The target is a DUF4258 domain-containing protein from the Patescibacteria group.

Target sequence: MKSFKYPKNSQDIVWTKNAKEKMRFYNLSESRLKKILFNPERKEKGIALGTIAVMQTTGSPKHPTEIWLMYQEINNKKKIIAVWRYPGKSPIPFDWGQTPETDLRKAA

The starting design is a helical minibinder of 66 residues: MTREELDEYLEKNGLPTLDKVFGSELAYRMALAIRNTYEGKKALEMLRRFFSDMKAAVKAAKEDAQ

The predicted pose of the binder on its target:
Amino acid sequence: MKSFKYPKNSQDIVWTKNAKEKMRFYNLSESRLKKILFNPERKEKGIALGTIAVMQTTGSPKHPTEIWLMYQEINNKKKIIAVWRYPGKSPIPFDWGQTPETDLRKAA
Amino acid sequence: MTREELDEYLEKNGLPTLDKVFGSELAYRMALAIRNTYEGKKALEMLRRFFSDMKAAVKAAKEDAQ
């Protein structure tokens, strides 16, 4: 069995079972995720209500990917709910100043 | 691609529409970008994985009392 080093809970960070499973699935270390958690390139409302999603870009300039981490703040701790990799660069609402209209408009 | 066009694409390919499942602006933007970046079966593969990950994330968030 290849050993994967699972993160340990600390005073400030709690890792859910789902987060740990996805870390192993996507081969994402605790160190890598903590860099994202403390120095996010982007911070948005998460997919689940009451969550926060943060990300950093990785890969190469020609083949970028993103690493995403979703957490909740509970009892003055960050509870890491989910992690995933996103292929390519996700659009951001602020990138153009004009871009917020692109996906959020009721274009119907 | 409009939101309505994306929802139609998702429905035709057996995927839930984003408004009905997540209601998340982030989920919508990520799904739209996948659809615009990839074609054919590749786009569907990426969308299925994305929905699977997001469903697991929502489930885990509801179980945060653990």

The target's site combines hydrophobic and aromatic side chains (Ile47, Trp68, Trp84, Tyr86) with charged ones (Lys22, Glu44, Lys79). All structures and outcomes here are computed predictions, with no affinity measurements behind them. Replacements are always in the binder, and each mutant is built from and compared with the working design, the best so far.

## Mutant 1

Problem: What do Glu25→Met and Ala60→Gln do together?

Solution: Computed binding stays about level, so neither is kept. Gln60 adds contacts with target Thr16 and Ile81 and a hydrogen bond to the backbone of target Asn18, without evident benefit. Position 25 makes no lasting contact either way.

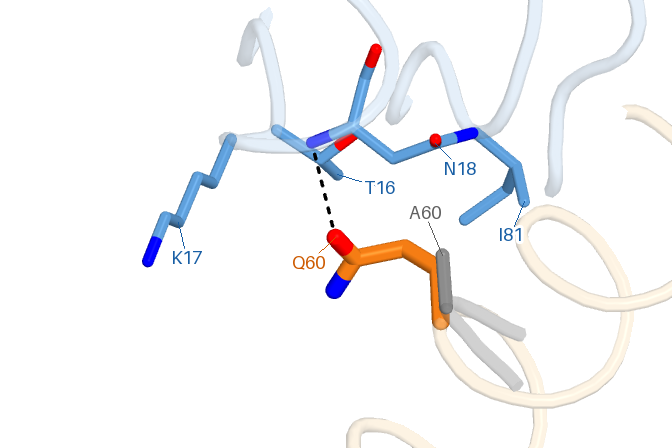
Ala60→Gln beside target Thr16, Asn18 and Ile81, with the old side chain gray, the new one orange and target residues blue. Here and below, any dashes link polar atoms that lie close in one sampled model; the text counts only contacts that most of the models share.

## Mutant 2

Problem: Does the charge reversal Arg49→Glu matter?

Solution: Predicted binding hardly moves, and Arg49 stays. Both side chains lie against target Phe25, and glutamate adds a hydrogen bond to target Tyr26. Positive charge seems dispensable here.

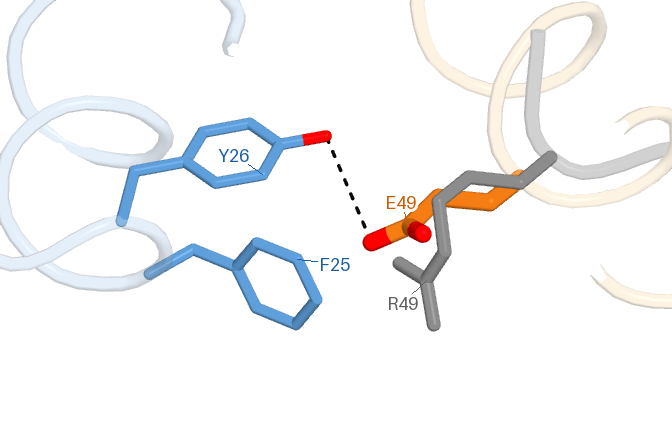
Arg49→Glu beside target Phe25 and Tyr26.

## Mutant 3

Problem: What follows from Val58→Ile in helix 4?

Solution: Computed binding goes up, and Ile58 is kept. Valine touches target Ala48, while the larger isoleucine also reaches target Ile47, perhaps burying more hydrophobic surface. Other contacts shift too, with binder Asp53 gaining a hydrogen bond to target Tyr86 as binder Met30 loses one.

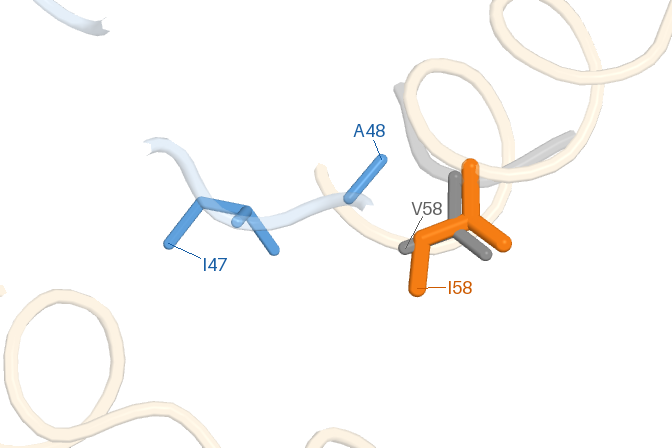
Val58→Ile beside target Ile47 and Ala48.

## Mutant 4

Problem: How does Ala60→Glu in helix 4 fare?

Solution: The mutant is predicted to bind more weakly and is dropped. Like alanine, glutamate rests on target Asn18, so it may bring charge to the interface without a compensating contact. Binder Ile34 also loses its contact with target Tyr86.

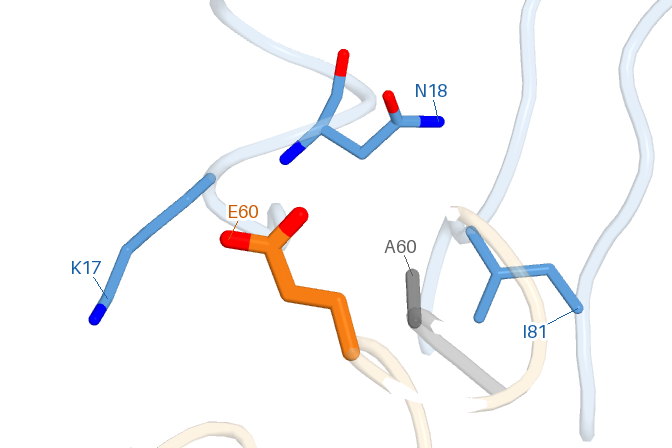
Ala60→Glu beside target Lys17, Asn18 and Ile81.

## Mutant 5

Problem: What about Ala60→Gly?

Solution: Computed binding goes down, so Ala60 stays. Glycine gives up the contact with target Asn18 and only grazes target Lys79. Its flexibility may also loosen the helix.

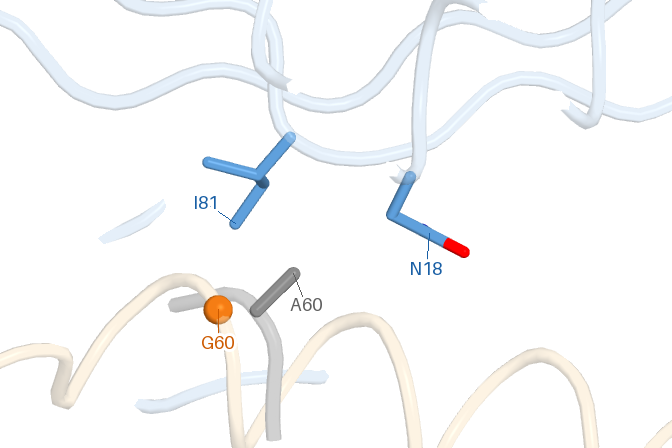
Ala60→Gly beside target Asn18 and Ile81.

## Mutant 6

Problem: What happens with Ile34→Thr, Phe50→Val, Asp53→Ile and Ala56→Asn?

Solution: Computed binding falls sharply, and all are discarded. The mutant cannot be reliably placed on the target. In the working design, binder Ile34 and Phe50 press against target Tyr86, while binder Asp53 forms a salt bridge with target Lys22 and hydrogen bonds with target Tyr26 and Tyr86. Disrupting this cluster is a plausible cause, though no single replacement can be blamed.

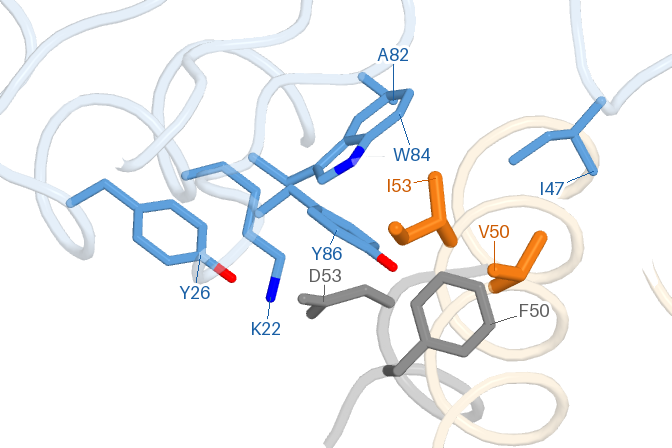
Asp53→Ile and Phe50→Val near target Lys22, Tyr26, Trp84 and Tyr86.

## Mutant 7

Problem: What does Arg3→Lys do in helix 1?

Solution: Predicted binding is essentially unchanged, and the working design stands. The charge is preserved, and neither side chain holds a contact with the target.

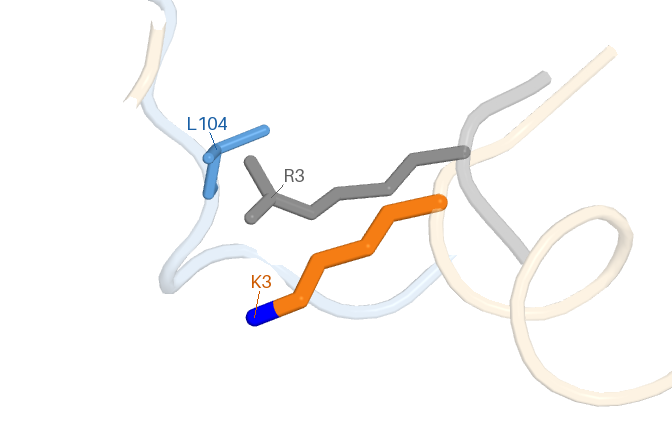
Arg3→Lys with target Leu104.

## Mutant 8

Problem: How do Arg3→Lys, Glu25→Asp, Met30→Leu and Ala65→Leu fare together?

Solution: This mutant is predicted to bind more tightly, and all four carry forward. Leu30 keeps methionine's contacts with target Trp68 and Tyr86 but not Trp84. Leu65 settles against target Lys79, which alanine only brushes. Asp25 just reaches target Pro93, and Lys3 has no lasting partner. The gain cannot be assigned to one replacement.

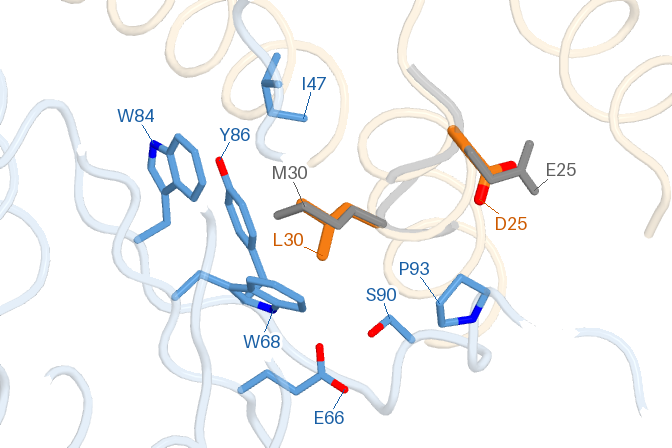
Met30→Leu and Glu25→Asp near target Trp68, Trp84, Tyr86 and Pro93.

## Mutant 9

Problem: What comes of Arg29→Pro, Arg49→Glu, Phe50→Gly and Asp53→Gly?

Solution: Computed binding drops steeply, and none is kept. No dependable bound arrangement emerges. The mutant removes binder Arg29, which pairs with target Glu44, and the side chains at positions 50 and 53, which meet target Tyr86. Proline and glycine may also destabilize helices 3 and 4.

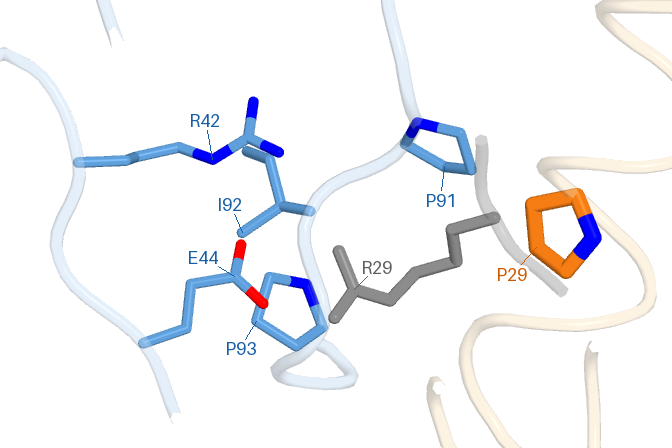
Arg29→Pro, overlaid on the working design's pose, near target Arg42, Glu44 and Pro91.

## Mutant 10

Problem: Does Glu45→Ala in helix 4 matter?

Solution: Computed binding holds about steady, and Glu45 stays. Neither side chain engages the target.

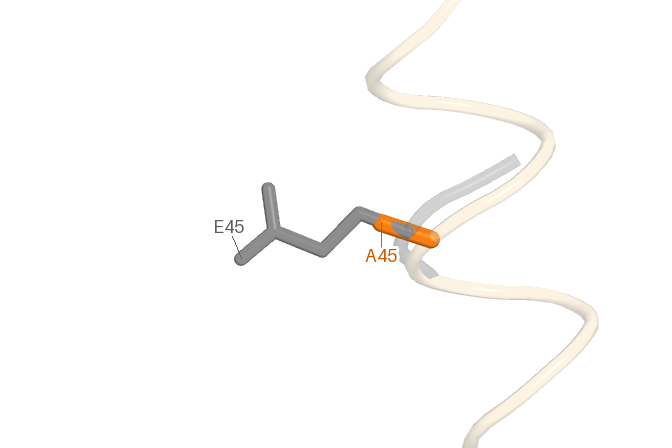
Glu45→Ala, with no target residue near enough to draw.

## Mutant 11

Problem: What does the reversal Ile58→Val do?

Solution: Computed binding goes up, and Val58 returns to the working design. Isoleucine rests on target Ile47, whereas valine only skims it and target Ala48. Meanwhile, binder Phe22 gains contact with target Ile47. Since the opposite replacement helps in mutant 3, the preferred size probably depends on the surrounding sequence.

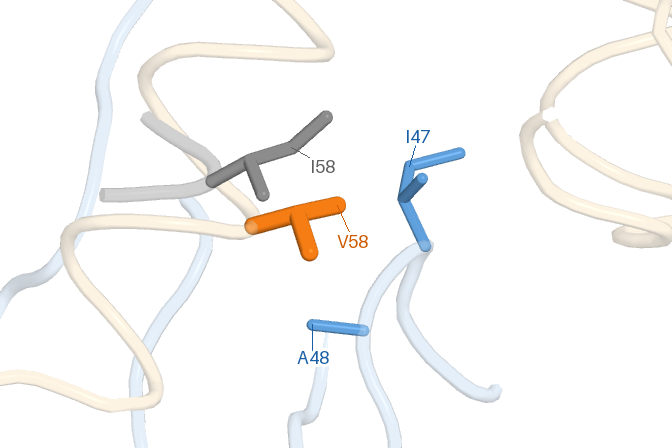
Ile58→Val beside target Ile47 and Ala48.

## Mutant 12

Problem: How do Glu5→Phe and Arg29→Tyr fare?

Solution: Weaker binding is predicted, so both are dropped. Tyr29 still touches target Pro91 and Pro93 and reaches Trp96, but lacks arginine's salt bridge to target Glu44 and hydrogen bond to the target Pro91 backbone. Those losses may outweigh the new contacts, including Phe5 against target Arg105.

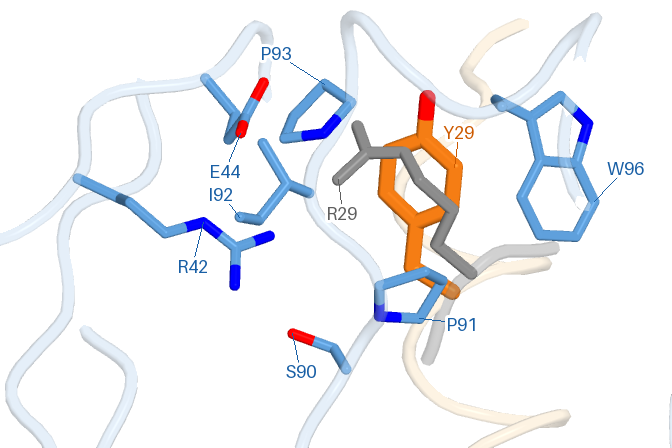
Arg29→Tyr near target Glu44, Pro91, Pro93 and Trp96.

## Mutant 13

Problem: What happens with Arg29→Lys in helix 3?

Solution: Computed binding goes down, and Arg29 stays. Lysine keeps the salt bridge to target Glu44 but loses the backbone hydrogen bond to target Pro91 and the packing along target Ile92, Pro93 and Phe94. Charge alone seems insufficient without arginine's broad, flat guanidinium group.

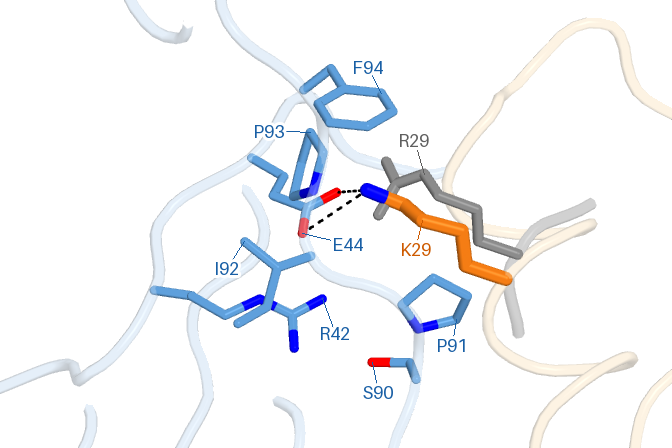
Arg29→Lys near target Glu44 and Pro91 through Phe94.

## Mutant 14

Problem: What does Leu6→Lys do in helix 1?

Solution: The mutant is predicted to bind far more weakly and is rejected. Leu6 now lies against target Trp96. Lysine loses that contact, and binder Lys3 and Leu32 lose theirs with the same tryptophan, suggesting that the charge disrupts a shared hydrophobic patch.

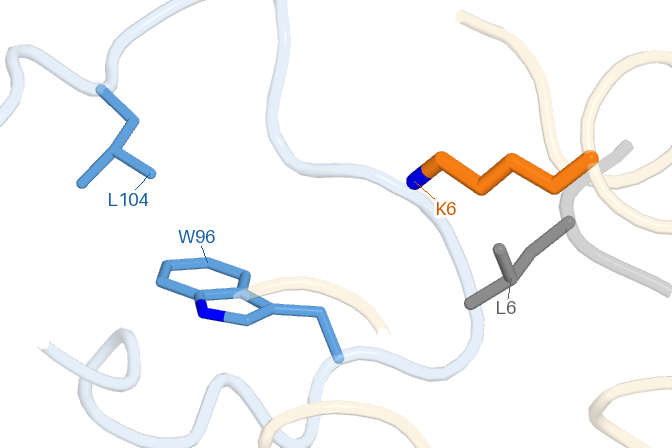
Leu6→Lys near target Trp96 and Leu104.

## Mutant 15

Problem: What follows from Thr2→Ser, Lys12→Trp, Phe22→Val and Ala33→Trp?

Solution: Computed binding goes far down, and none carries forward. Where Ala33 touches only target Ser90, tryptophan meets target Glu66 and Tyr86 through Pro91. Yet binder Leu30, Asp53 and Met54 each lose packing with an aromatic target residue, so its bulk may displace the binder. Val22 still meets target Ile47, and positions 2 and 12 make little or no contact, but their effects cannot be separated.

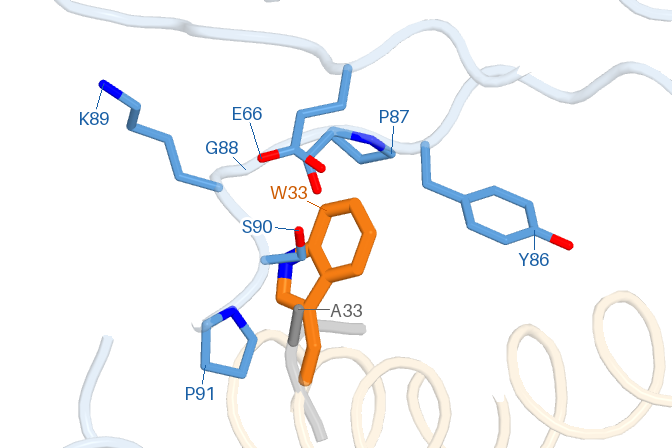
Ala33→Trp near target Glu66 and Tyr86 through Pro91.

## Mutant 16

Problem: What do Arg35→Phe and Met54→Ile do together?

Solution: Much weaker binding is predicted, and both are discarded. Position 35 stays off the interface. Ile54 retains methionine's contacts with target Ile47 and Trp84 but loses Tyr86. A branched side chain may fit poorly here, although Phe35 could also contribute.

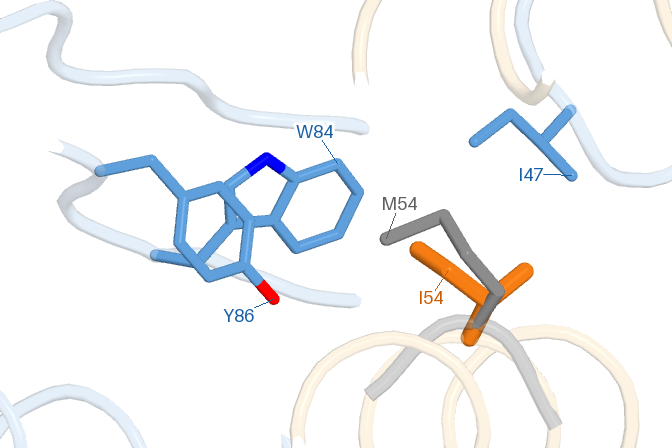
Met54→Ile beside target Ile47, Trp84 and Tyr86.

## Mutant 17

Problem: How does Arg49→Tyr in helix 4 fare?

Solution: Computed binding goes down, so Arg49 remains. Both side chains lean on target Phe25, and the contacts do not explain the decline.

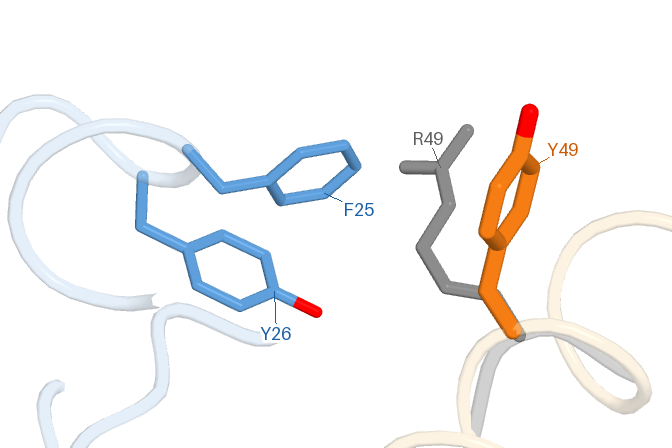
Arg49→Tyr beside target Phe25 and Tyr26.

## Mutant 18

Problem: What comes of Leu44→Ile with Ala60→Glu?

Solution: The mutant is predicted to bind more tightly, and both are kept. Position 44 makes no lasting contact, while Glu60 extends beyond target Asn18 to Thr16 and Ile81. Glutamate lacks that reach in mutant 4, but glutamine has it in mutant 1 without a gain. Ile44 or the intervening replacements may therefore matter.

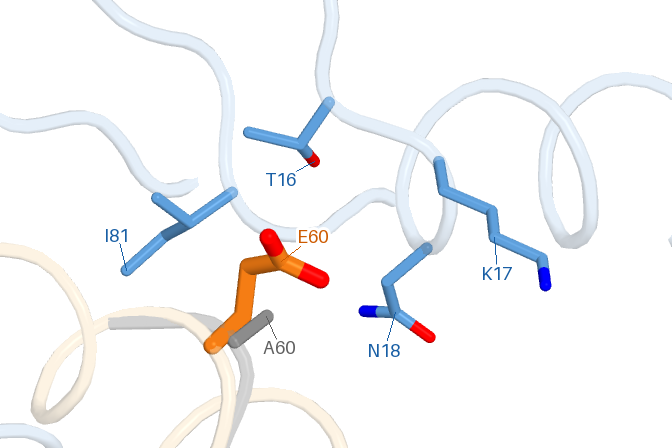
Ala60→Glu beside target Thr16, Asn18 and Ile81.

## Mutant 19

Problem: What happens with Thr2→Asn and Met54→Leu?

Solution: Computed binding falls a long way, and neither is kept. Position 2 still grazes target Trp96, and Leu54 still meets target Ile47 and Trp84, but binder Arg29 and Leu32 lose target Phe94. Branching at position 54 may shift the fit, though the contacts do not fully explain so large a drop.

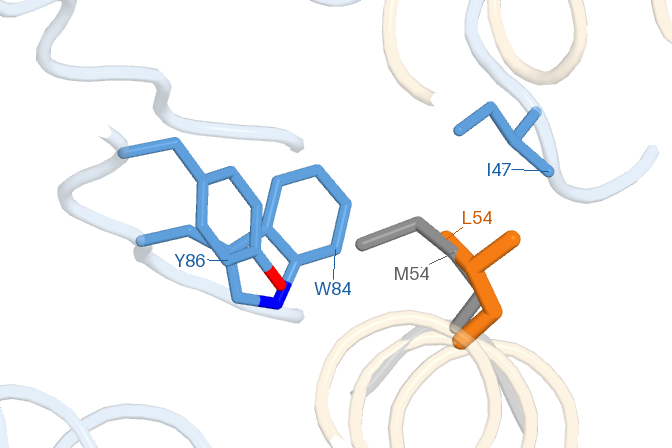
Met54→Leu beside target Ile47, Trp84 and Tyr86.

## What the target wants

The best design is mutant 18, predicted to bind far more tightly than the start. It carries Arg3→Lys, Glu25→Asp, Met30→Leu, Leu44→Ile, Ala60→Glu and Ala65→Leu.

Final sequence: MTKEELDEYLEKNGLPTLDKVFGSDLAYRLALAIRNTYEGKKAIEMLRRFFSDMKAAVKEAKEDLQ

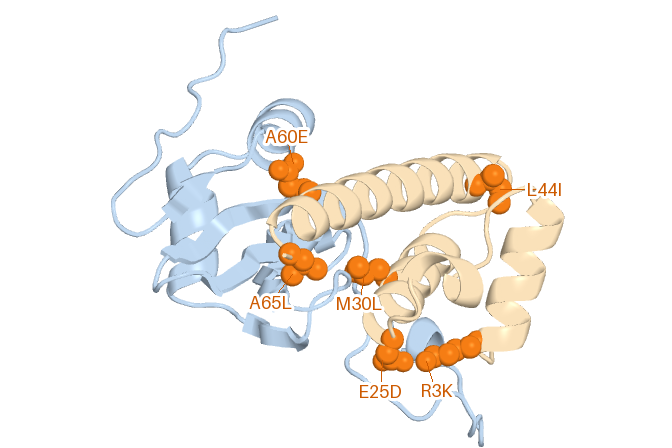
The final complex, with the target pale blue, the binder pale orange and side chains that differ from the start as orange spheres.

The predictions favor hydrophobic cover for target Ile47, Trp68, Trp84 and Tyr86, supplied by binder Phe22, Leu26, Leu30, Ile34, Phe50 and Met54, with binder Leu6 against target Trp96. Among polar residues, they favor arginine at binder position 29, linking target Glu44 and the Pro91 backbone, and probably aspartate at 53, facing target Lys22, Tyr26 and Tyr86. The choice of valine or isoleucine at binder position 58, and alanine or glutamate at 60, appears to depend on context.

In the binder, the predictions disfavor lysine at 6 or 29, tyrosine at 49 and glycine at 60. Combined replacements also argue, less directly, against tyrosine or proline at 29, bulk at 33, branching at 54 and stripping the side chains from 50 and 53. Extra contacts alone do not reliably raise computed binding.